Interviewer: The starting design is a 94-residue minibinder against a DUF3795 domain-containing protein from Methanomicrobiales.

The target sequence is MTHLSPLLIAPCGINCGLCIAYLREKNRCPGCRTEDAGSLNAYCARCRLRQCEDRTGEYCYECAGYPCTRLKRLDKRYAKYRTSVLENLREIRERGVAEFVEQEKVRWTCPECGNILSMHRDRCLHCGRTW

The starting binder is SKAKRLLKKIIDAGEKIEKALDKLEGTPEAPSPLVFFEFMMLIANVEDAYDNGDGTTDEDLNAIKSALKKLKKEMPKKLQPAVDTLIDKLDEIQ

A model of the two together, with the target as the first chain:
């Protein structure tokens, strides 16, 4: 069963549990916090936000330069997916990641079939219902 | 610099391809959601190269080009020439 967990929340605020690469049927991405970088797709394996040396803690808001240019660009790219990494990071900082994940379960569960929705689609991967 | 100007052009062209992919949603020509995600992330890697300027290596650019060549085969046929143009611009930087 696909499950949202704090371990699937990237340092940049992306919820890997909602990523199409994690949710697909075969060769599933383990999430970018994996210790096995070789298991990531090439672009995530080389992601400078994941590999950033300026971050002093678990999330990008634990960086003196927060929010950096790379993070702001990622946030802008994700606007079309009803996702804001800056908003996610704000919620994580204010409420903690465990509470954030519980809210993500509420937000990203298909009301028709109960499966997890993907942030990369405007329709459920399981039942096809738009949302 | 010349490299930064080319990277900026690649980013702008990539955004146009992303918009074209969005408009195909719901049609028989729509790419899989994974293809769209992978393309978006490759353009994000070009943005990282643009920001890194002189710190960007040939190895970094080669990785982006290799991934674009693989992804092109899964792109809608009408957009494949645009992907080839991105690859050519990356070659021009090197």
């Amino acid at each position: 069963m696909t499950h949202l967990s704090p371990l699937l929340i990237a340092p940049c605020g992306i919820n890997c549990g909602l990523c199409i690469a994690y949710l697909r049927e075969k060769n599933r991405c383990p999430g970018c916090r994996t210790e096995d970088a070789g298991s990531l797709n090439a672009y995530c394996a080389r992601c400078r936000l994941r590999q950033c040396e300026d971050r002093t803690g678990e999330y990008c808001y634990e960086c003196a330069g927060y929010p950096c240019t790379r993070l702001k660009r990622l946030d802008k790219r994700y606007a079309k997916y009803r996702t804001s990494v800056l908003e996610n990071l704000r919620e994580i900082r204010e409420r903690g990641v465990a509470e954030f994940v519980e809210q993500e379960k509420v937000r990203w569960t298909c009301p028709e079939c109960g499966n997890i929705l993907s942030m990369h689609r405007d329709r459920c991967l399981h039942c096809g219902r738009t949302w | 610099s010349k490299a930064k100007r080319l990277l900026k052009k690649i980013i702008d062209a990539g955004e146009k391809i992303e918009k074209a992919l969005d408009k195909l949603e719901g049609t028989p020509e729509a790419p899989s959601p994974l293809v769209f995600f992978e393309f978006m992330m490759l353009i994000a890697n070009v943005e990282d190269a643009y920001d890194n300027g002189d710190g960007t290596t040939d190895e970094d650019l080669n990785a982006i080009k290799s991934a674009l060549k693989k992804l092109k085969k899964e792109m809608p046929k009408k957009l494949q020439p645009a992907v080839d143009t991105l690859i050519d611009k990356l070659d021009e930087i090197q």

How does it sit?

Designer: Mainly on its second helix. There, binder P33, L34, F37, M40 and M41 cover a patch that includes target I20, Y43, Y78 and Y81. Acidic residues from all three binder helices pair with target arginines, including R46, R48, R70, R73 and R77. All structures and outcomes here come from computation, not from experiment.

Interviewer: What does D to S at position 22 of the binder do?

Designer: D22, in helix 1, only grazes target K80. Predicted binding is about the same, so D22 stays. Serine makes no lasting contact, and there was probably little to lose.

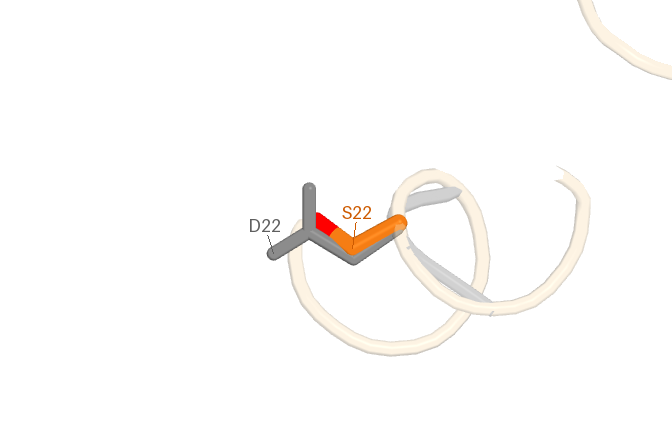
D to S at position 22, with the old binder laid onto the new pose: the old side chain is gray and the new one orange, while target residues, blue in close-ups, are too distant to draw. Here and below, any dashes link polar atoms that lie close in one sampled model; only those that persist from model to model count as bonds in the text.

Interviewer: And N to D at position 52?

Designer: N52, in helix 2, lies just within reach of target R48 and R70. The calculation favors this variant, making it the best design so far. D52 forms salt bridges with both arginines, so the likely benefit is a complementary charge with almost no change in shape.

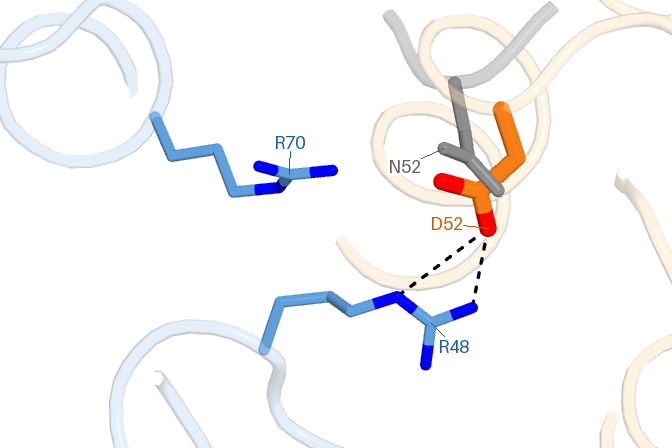
N to D at position 52, with target R48 and R70.

Interviewer: What about D to W at position 48 with A to W at position 63?

Designer: Binder D48 rests against target R48 and pairs with R70, while A63, in helix 3, touches target R46. The modelled interaction is essentially unchanged, and neither mutation is kept. W48 lies against target R46, C47 and R48, and W63 against target A42, Y43 and R46. The added surface may offset the lost salt bridge.

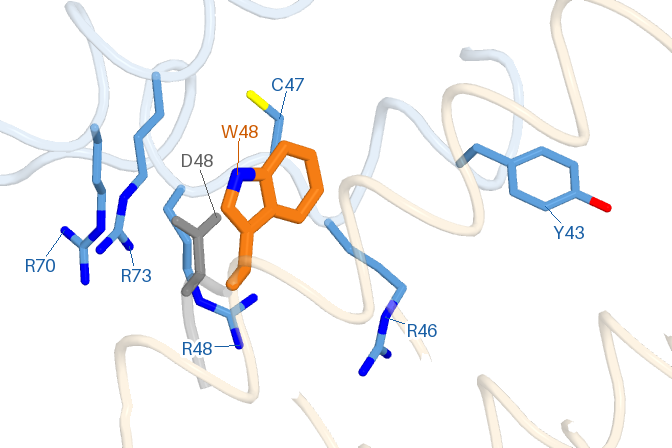
D to W at position 48, with target residues including R46, C47, R48 and R70.

Interviewer: How about F to A at position 36 with L to V at position 42?

Designer: Both sit in helix 2, F36 against target K80 and Y81, and L42 against target Y43. Predicted binding is stronger, and both mutations are carried forward. A36 hardly reaches Y81, V42 still meets Y43, and binder E15 gains a salt bridge to target R77. Less bulk may let the helices settle better, though neither mutation can be credited alone.

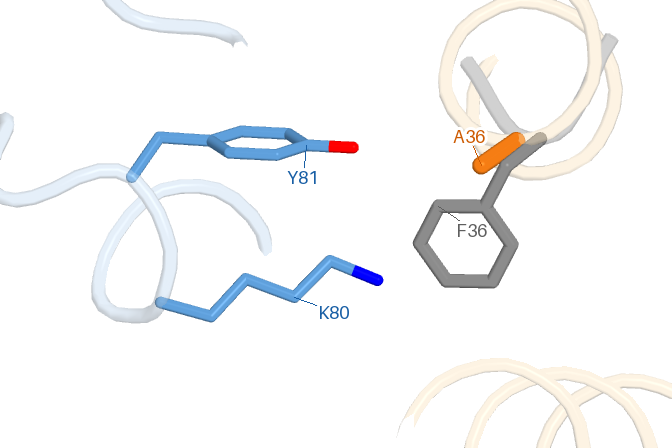
F to A at position 36, with target K80 and Y81.

Interviewer: And M to A at position 40 with D to A at position 60?

Designer: M40 nestles among target R77, Y78 and Y81, and D60, in helix 3, pairs with target R46 and R48. This variant is expected to hurt and is set aside. The alanines keep only glancing contacts, so lost packing, lost charge pairing or both could be responsible.

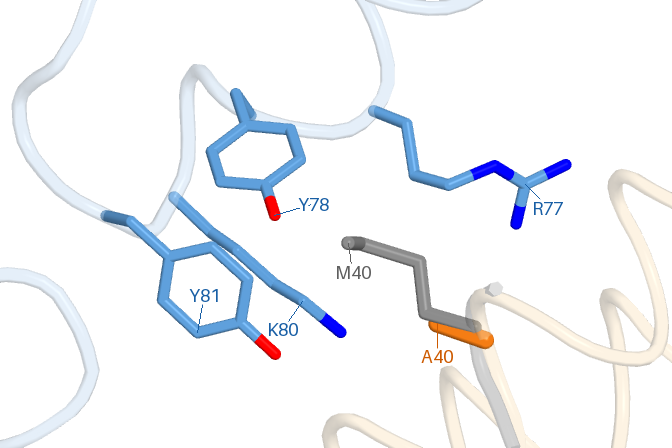
M to A at position 40, with target R77, Y78, K80 and Y81.

Interviewer: What happens with A to M at position 44?

Designer: In the best design so far, A44 in helix 2 has no consistent target contact. The mutation is predicted to be harmless but no improvement, so it is not kept. Methionine reaches target L74 and R77 while binder I43 loses its contact with R77, perhaps an even trade.

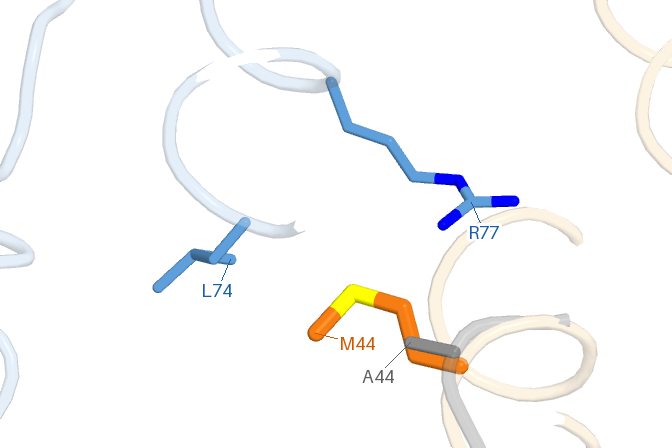
A to M at position 44, with target L74 and R77.

Interviewer: Take M to Q at position 41 with D to A at position 60.

Designer: M41 leans on target Y43, and D60 bridges target R46 and R48. The modelled interaction gets weaker, so both originals stay. Q41 still meets Y43, but A60 cannot form the salt bridges. Their loss is a plausible cause, although a more polar neighbor for the tyrosine could also matter.

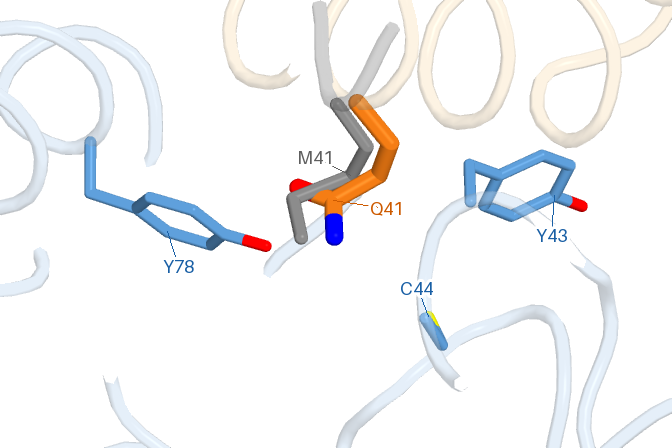
M to Q at position 41, with target Y43, C44 and Y78.

Interviewer: What about D to E at position 48?

Designer: Binder D48 touches target R48, hydrogen-bonds to its backbone and pairs with target R70. The calculation disfavors this mutation, and it is dropped. E48 still touches R48 but makes neither polar interaction. The charge is the same, so the extra methylene probably puts the carboxylate out of position.

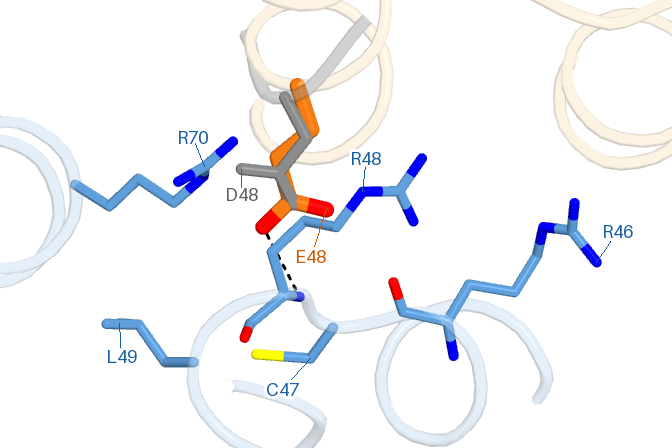
D to E at position 48, with target residues including R48 and R70.

Interviewer: And D to N at position 51?

Designer: D51, in helix 2, forms salt bridges with target R70 and R73. Predicted binding holds about level, and D51 stays. N51 rests against R73, while binder D48 switches its salt bridge from R70 to R73. Neighboring acids may be able to cover for the missing charge.

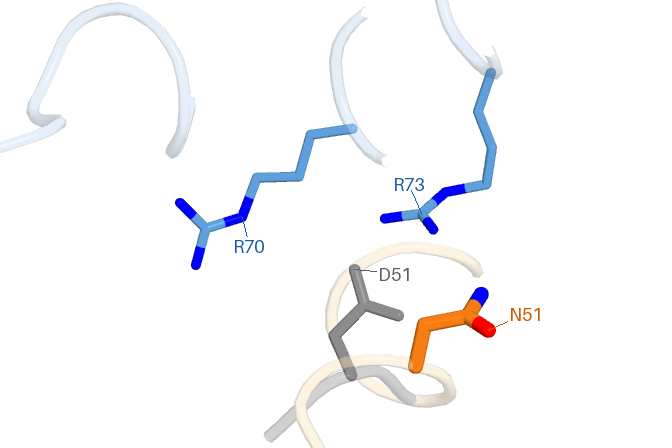
D to N at position 51, with target R70 and R73.

Interviewer: How does A to Y at position 63 fare?

Designer: A63 touches target R46. The calculation has no real preference, so alanine remains. Tyrosine adds contact with target A42 and a hydrogen bond to the backbone of target Y43. However, binder V42 loses Y43 and binder D52 loses its bridge to target R70, which may cancel the gain.

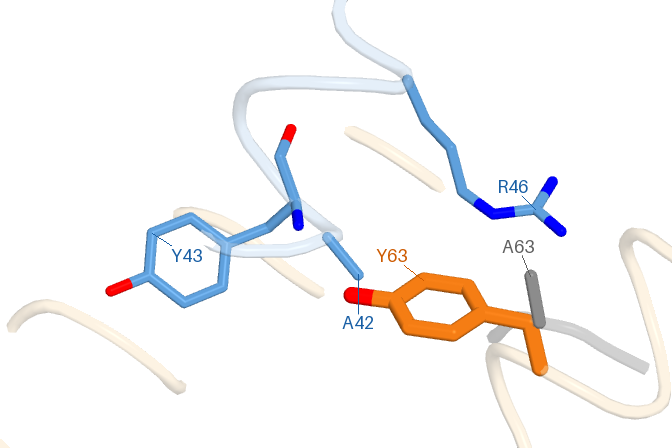
A to Y at position 63, with target A42, Y43 and R46.

Interviewer: What of F to N at position 37 with M to D at position 41?

Designer: F37 fits among target C19, I20, Y43 and H120, and M41 also meets Y43. Predicted binding is much weaker, and the variant is discarded. N37 retains only H120, with a hydrogen bond, while D41 stays against Y43. Small polar groups probably cover this largely nonpolar patch poorly, though the two effects cannot be separated.

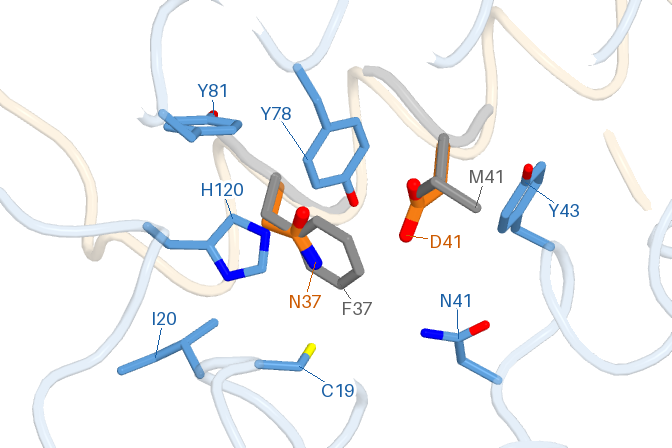
F to N at position 37 and M to D at position 41, with target residues including C19, I20, Y43 and H120.

Interviewer: And E to R at position 18 with D to G at position 60?

Designer: E18, in helix 1, pairs with target R77, and D60 with target R46 and R48. The combination is predicted to be harmful and is not kept. R18 brings a positive charge near target K80, and G60 scarcely reaches R46. Both changes plausibly spoil the charge match, and glycine may also loosen helix 3.

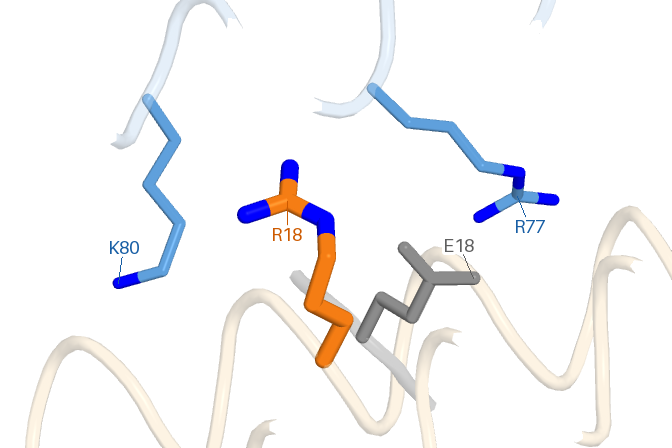
E to R at position 18, with target R77 and K80.

Interviewer: How about M to L at position 40 with N to Y at position 45?

Designer: M40 contacts target R77, Y78 and Y81, while N45 lies against target Y43 and hydrogen-bonds to its backbone. This variant is disfavored, so neither mutation stays. L40 no longer reaches Y78. Y45 touches target A42, Y43 and R46, exchanging the backbone hydrogen bond for one to R46. The new contacts apparently do not repay those lost.

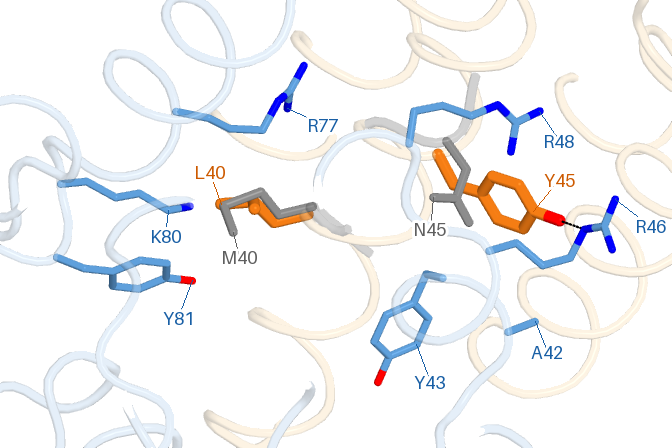
M to L at position 40 and N to Y at position 45, with target residues including Y43, R46, R77 and Y81.

Interviewer: And M to W at position 40 with E to W at position 59?

Designer: M40 has those same partners, and E59, in helix 3, only brushes target R46. The modelled interaction gets far weaker, and both mutations are dropped. Yet W40 contacts target R77, Y78, K80 and Y81, and W59 lies against R46. Those contacts do not explain the result. Bulk may disturb the fit elsewhere, since binder L34 and F37 lose target I20 and Y43, respectively.

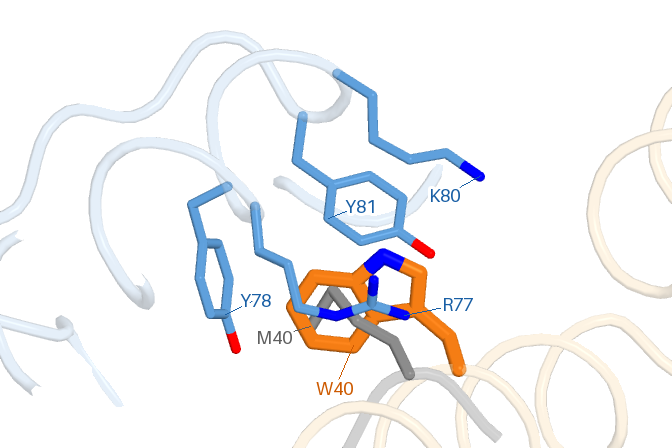
M to W at position 40, with target R77, Y78, K80 and Y81.

Interviewer: What about L to D at position 34 with N to E at position 45?

Designer: L34 covers target I20, A21 and R24, and N45 holds the backbone of target Y43. The pair is expected to hurt badly and is set aside. D34 does form a salt bridge with R24, and E45 with target R46. These seem poor substitutes for the nonpolar contact and the backbone hydrogen bond, even on such a positive surface.

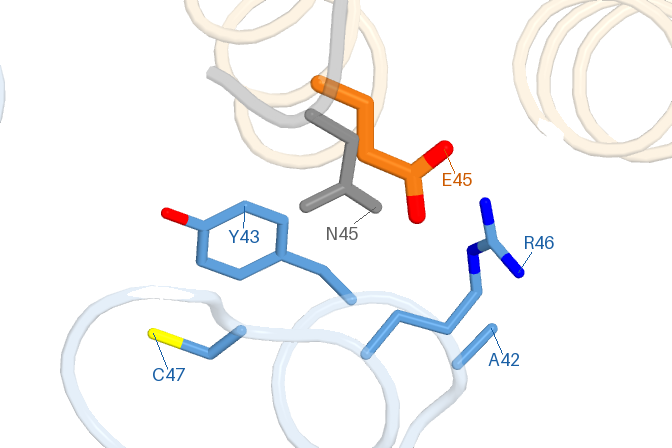
N to E at position 45, with target A42, Y43, R46 and C47.

Interviewer: What does E to D at position 15 do?

Designer: E15, in helix 1, pairs with target R77. The mutation is predicted to be helpful and joins the best design so far. D15 keeps that bridge, and binder E18 gains one to target K80. The shorter acid may let the two share these basic residues more comfortably.

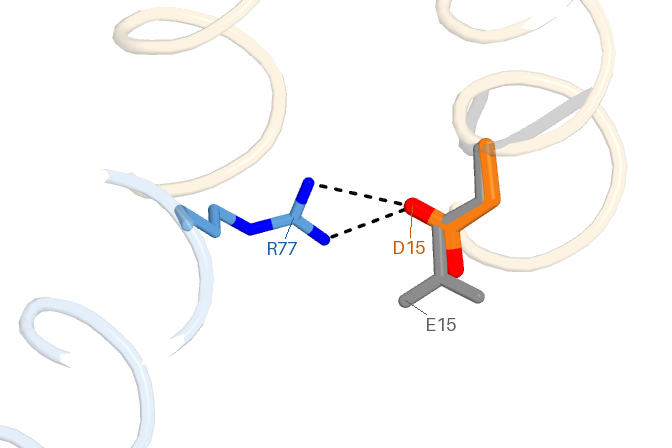
E to D at position 15, with target R77.

Interviewer: And E to K at position 25 with A to M at position 44?

Designer: E25, in a loop, sits near the like charge of target D122, and A44 has no regular partner. Predicted binding is stronger, so both mutations are kept. K25 only skims D122, M44 meets target L74 and R77, and binder E47 gains a bridge to target R73. M44 alone made no clear difference in an earlier background, so relief of repulsion may contribute, but no variant isolates K25.

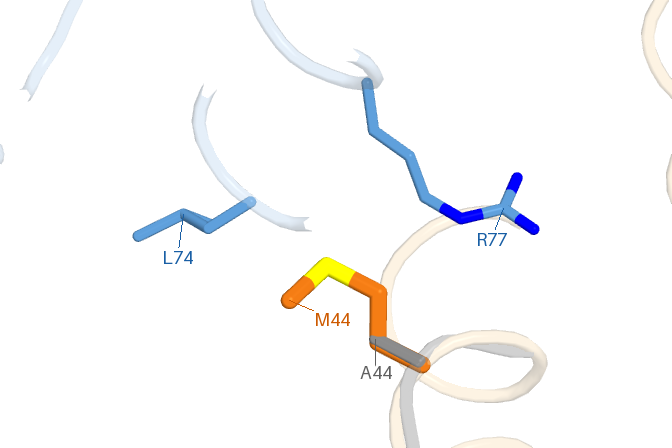
A to M at position 44, with target L74 and R77.

Interviewer: How about F to D at position 37 with E to H at position 47?

Designer: F37 contacts target C19, I20, Y43 and H120, and E47, further along helix 2, bridges target R73 and R77. The calculation strongly disfavors this variant, and it is dropped. D37 pairs with target R121 but loses the ring's contacts, and H47 touches R73 without either bridge. Both losses could contribute.

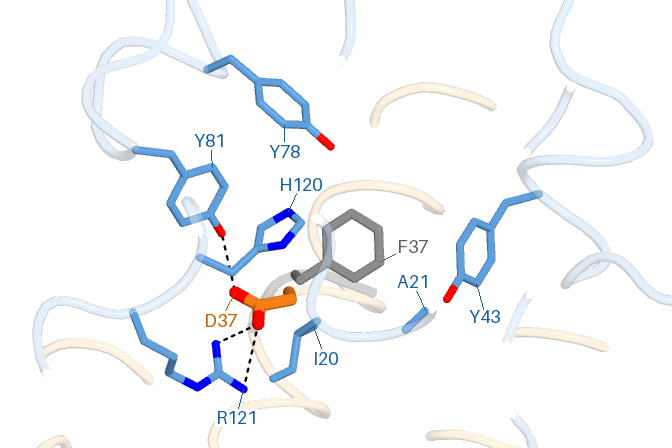
F to D at position 37, with target residues including I20, Y43, H120 and R121.

Interviewer: Which design ranks best overall?

Designer: The one carrying D15, K25, A36, V42, M44 and D52. Its predicted binding is far stronger than the starting design's, and its interface is modelled with confidence.

Its sequence is SKAKRLLKKIIDAGDKIEKALDKLKGTPEAPSPLVAFEFMMVIMNVEDAYDDGDGTTDEDLNAIKSALKKLKKEMPKKLQPAVDTLIDKLDEIQ

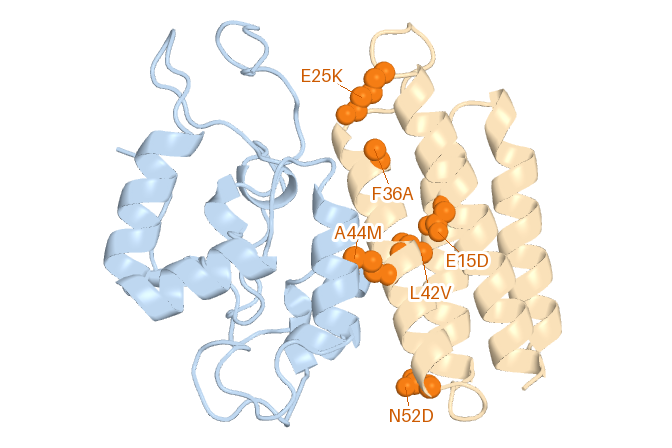
The whole final complex, with the target pale blue, the binder pale orange and side chains that differ from the start as orange spheres.

Interviewer: So what does this target want from a binder?

Designer: The predictions favor a helix with a nonpolar stretch followed by an acidic one. The nonpolar stretch puts L34 on target I20, aromatic F37 among target C19, I20, Y43 and H120, and flexible M40 against target R77, Y78 and Y81. Binder M41 and V42 meet target Y43, whose backbone hydrogen-bonds to binder N45.

The favored acids face the target's basic residues: D15 and E18 toward target R77, E47 toward target R73 and R77, D48 and D52 toward target R48 and R70, and D60 toward target R46 and R48. Length matters too, with aspartate preferred over glutamate at binder positions 15 and 48.

The predictions argue against small polar residues in the nonpolar stretch, replacing binder M40, removing the charge of binder D60, and perhaps placing an acid beside target D122. Extra bulk at binder position 63 brings no predicted gain. Much of this rests on paired mutations, so the overall pattern is firmer than any one residue's share in it.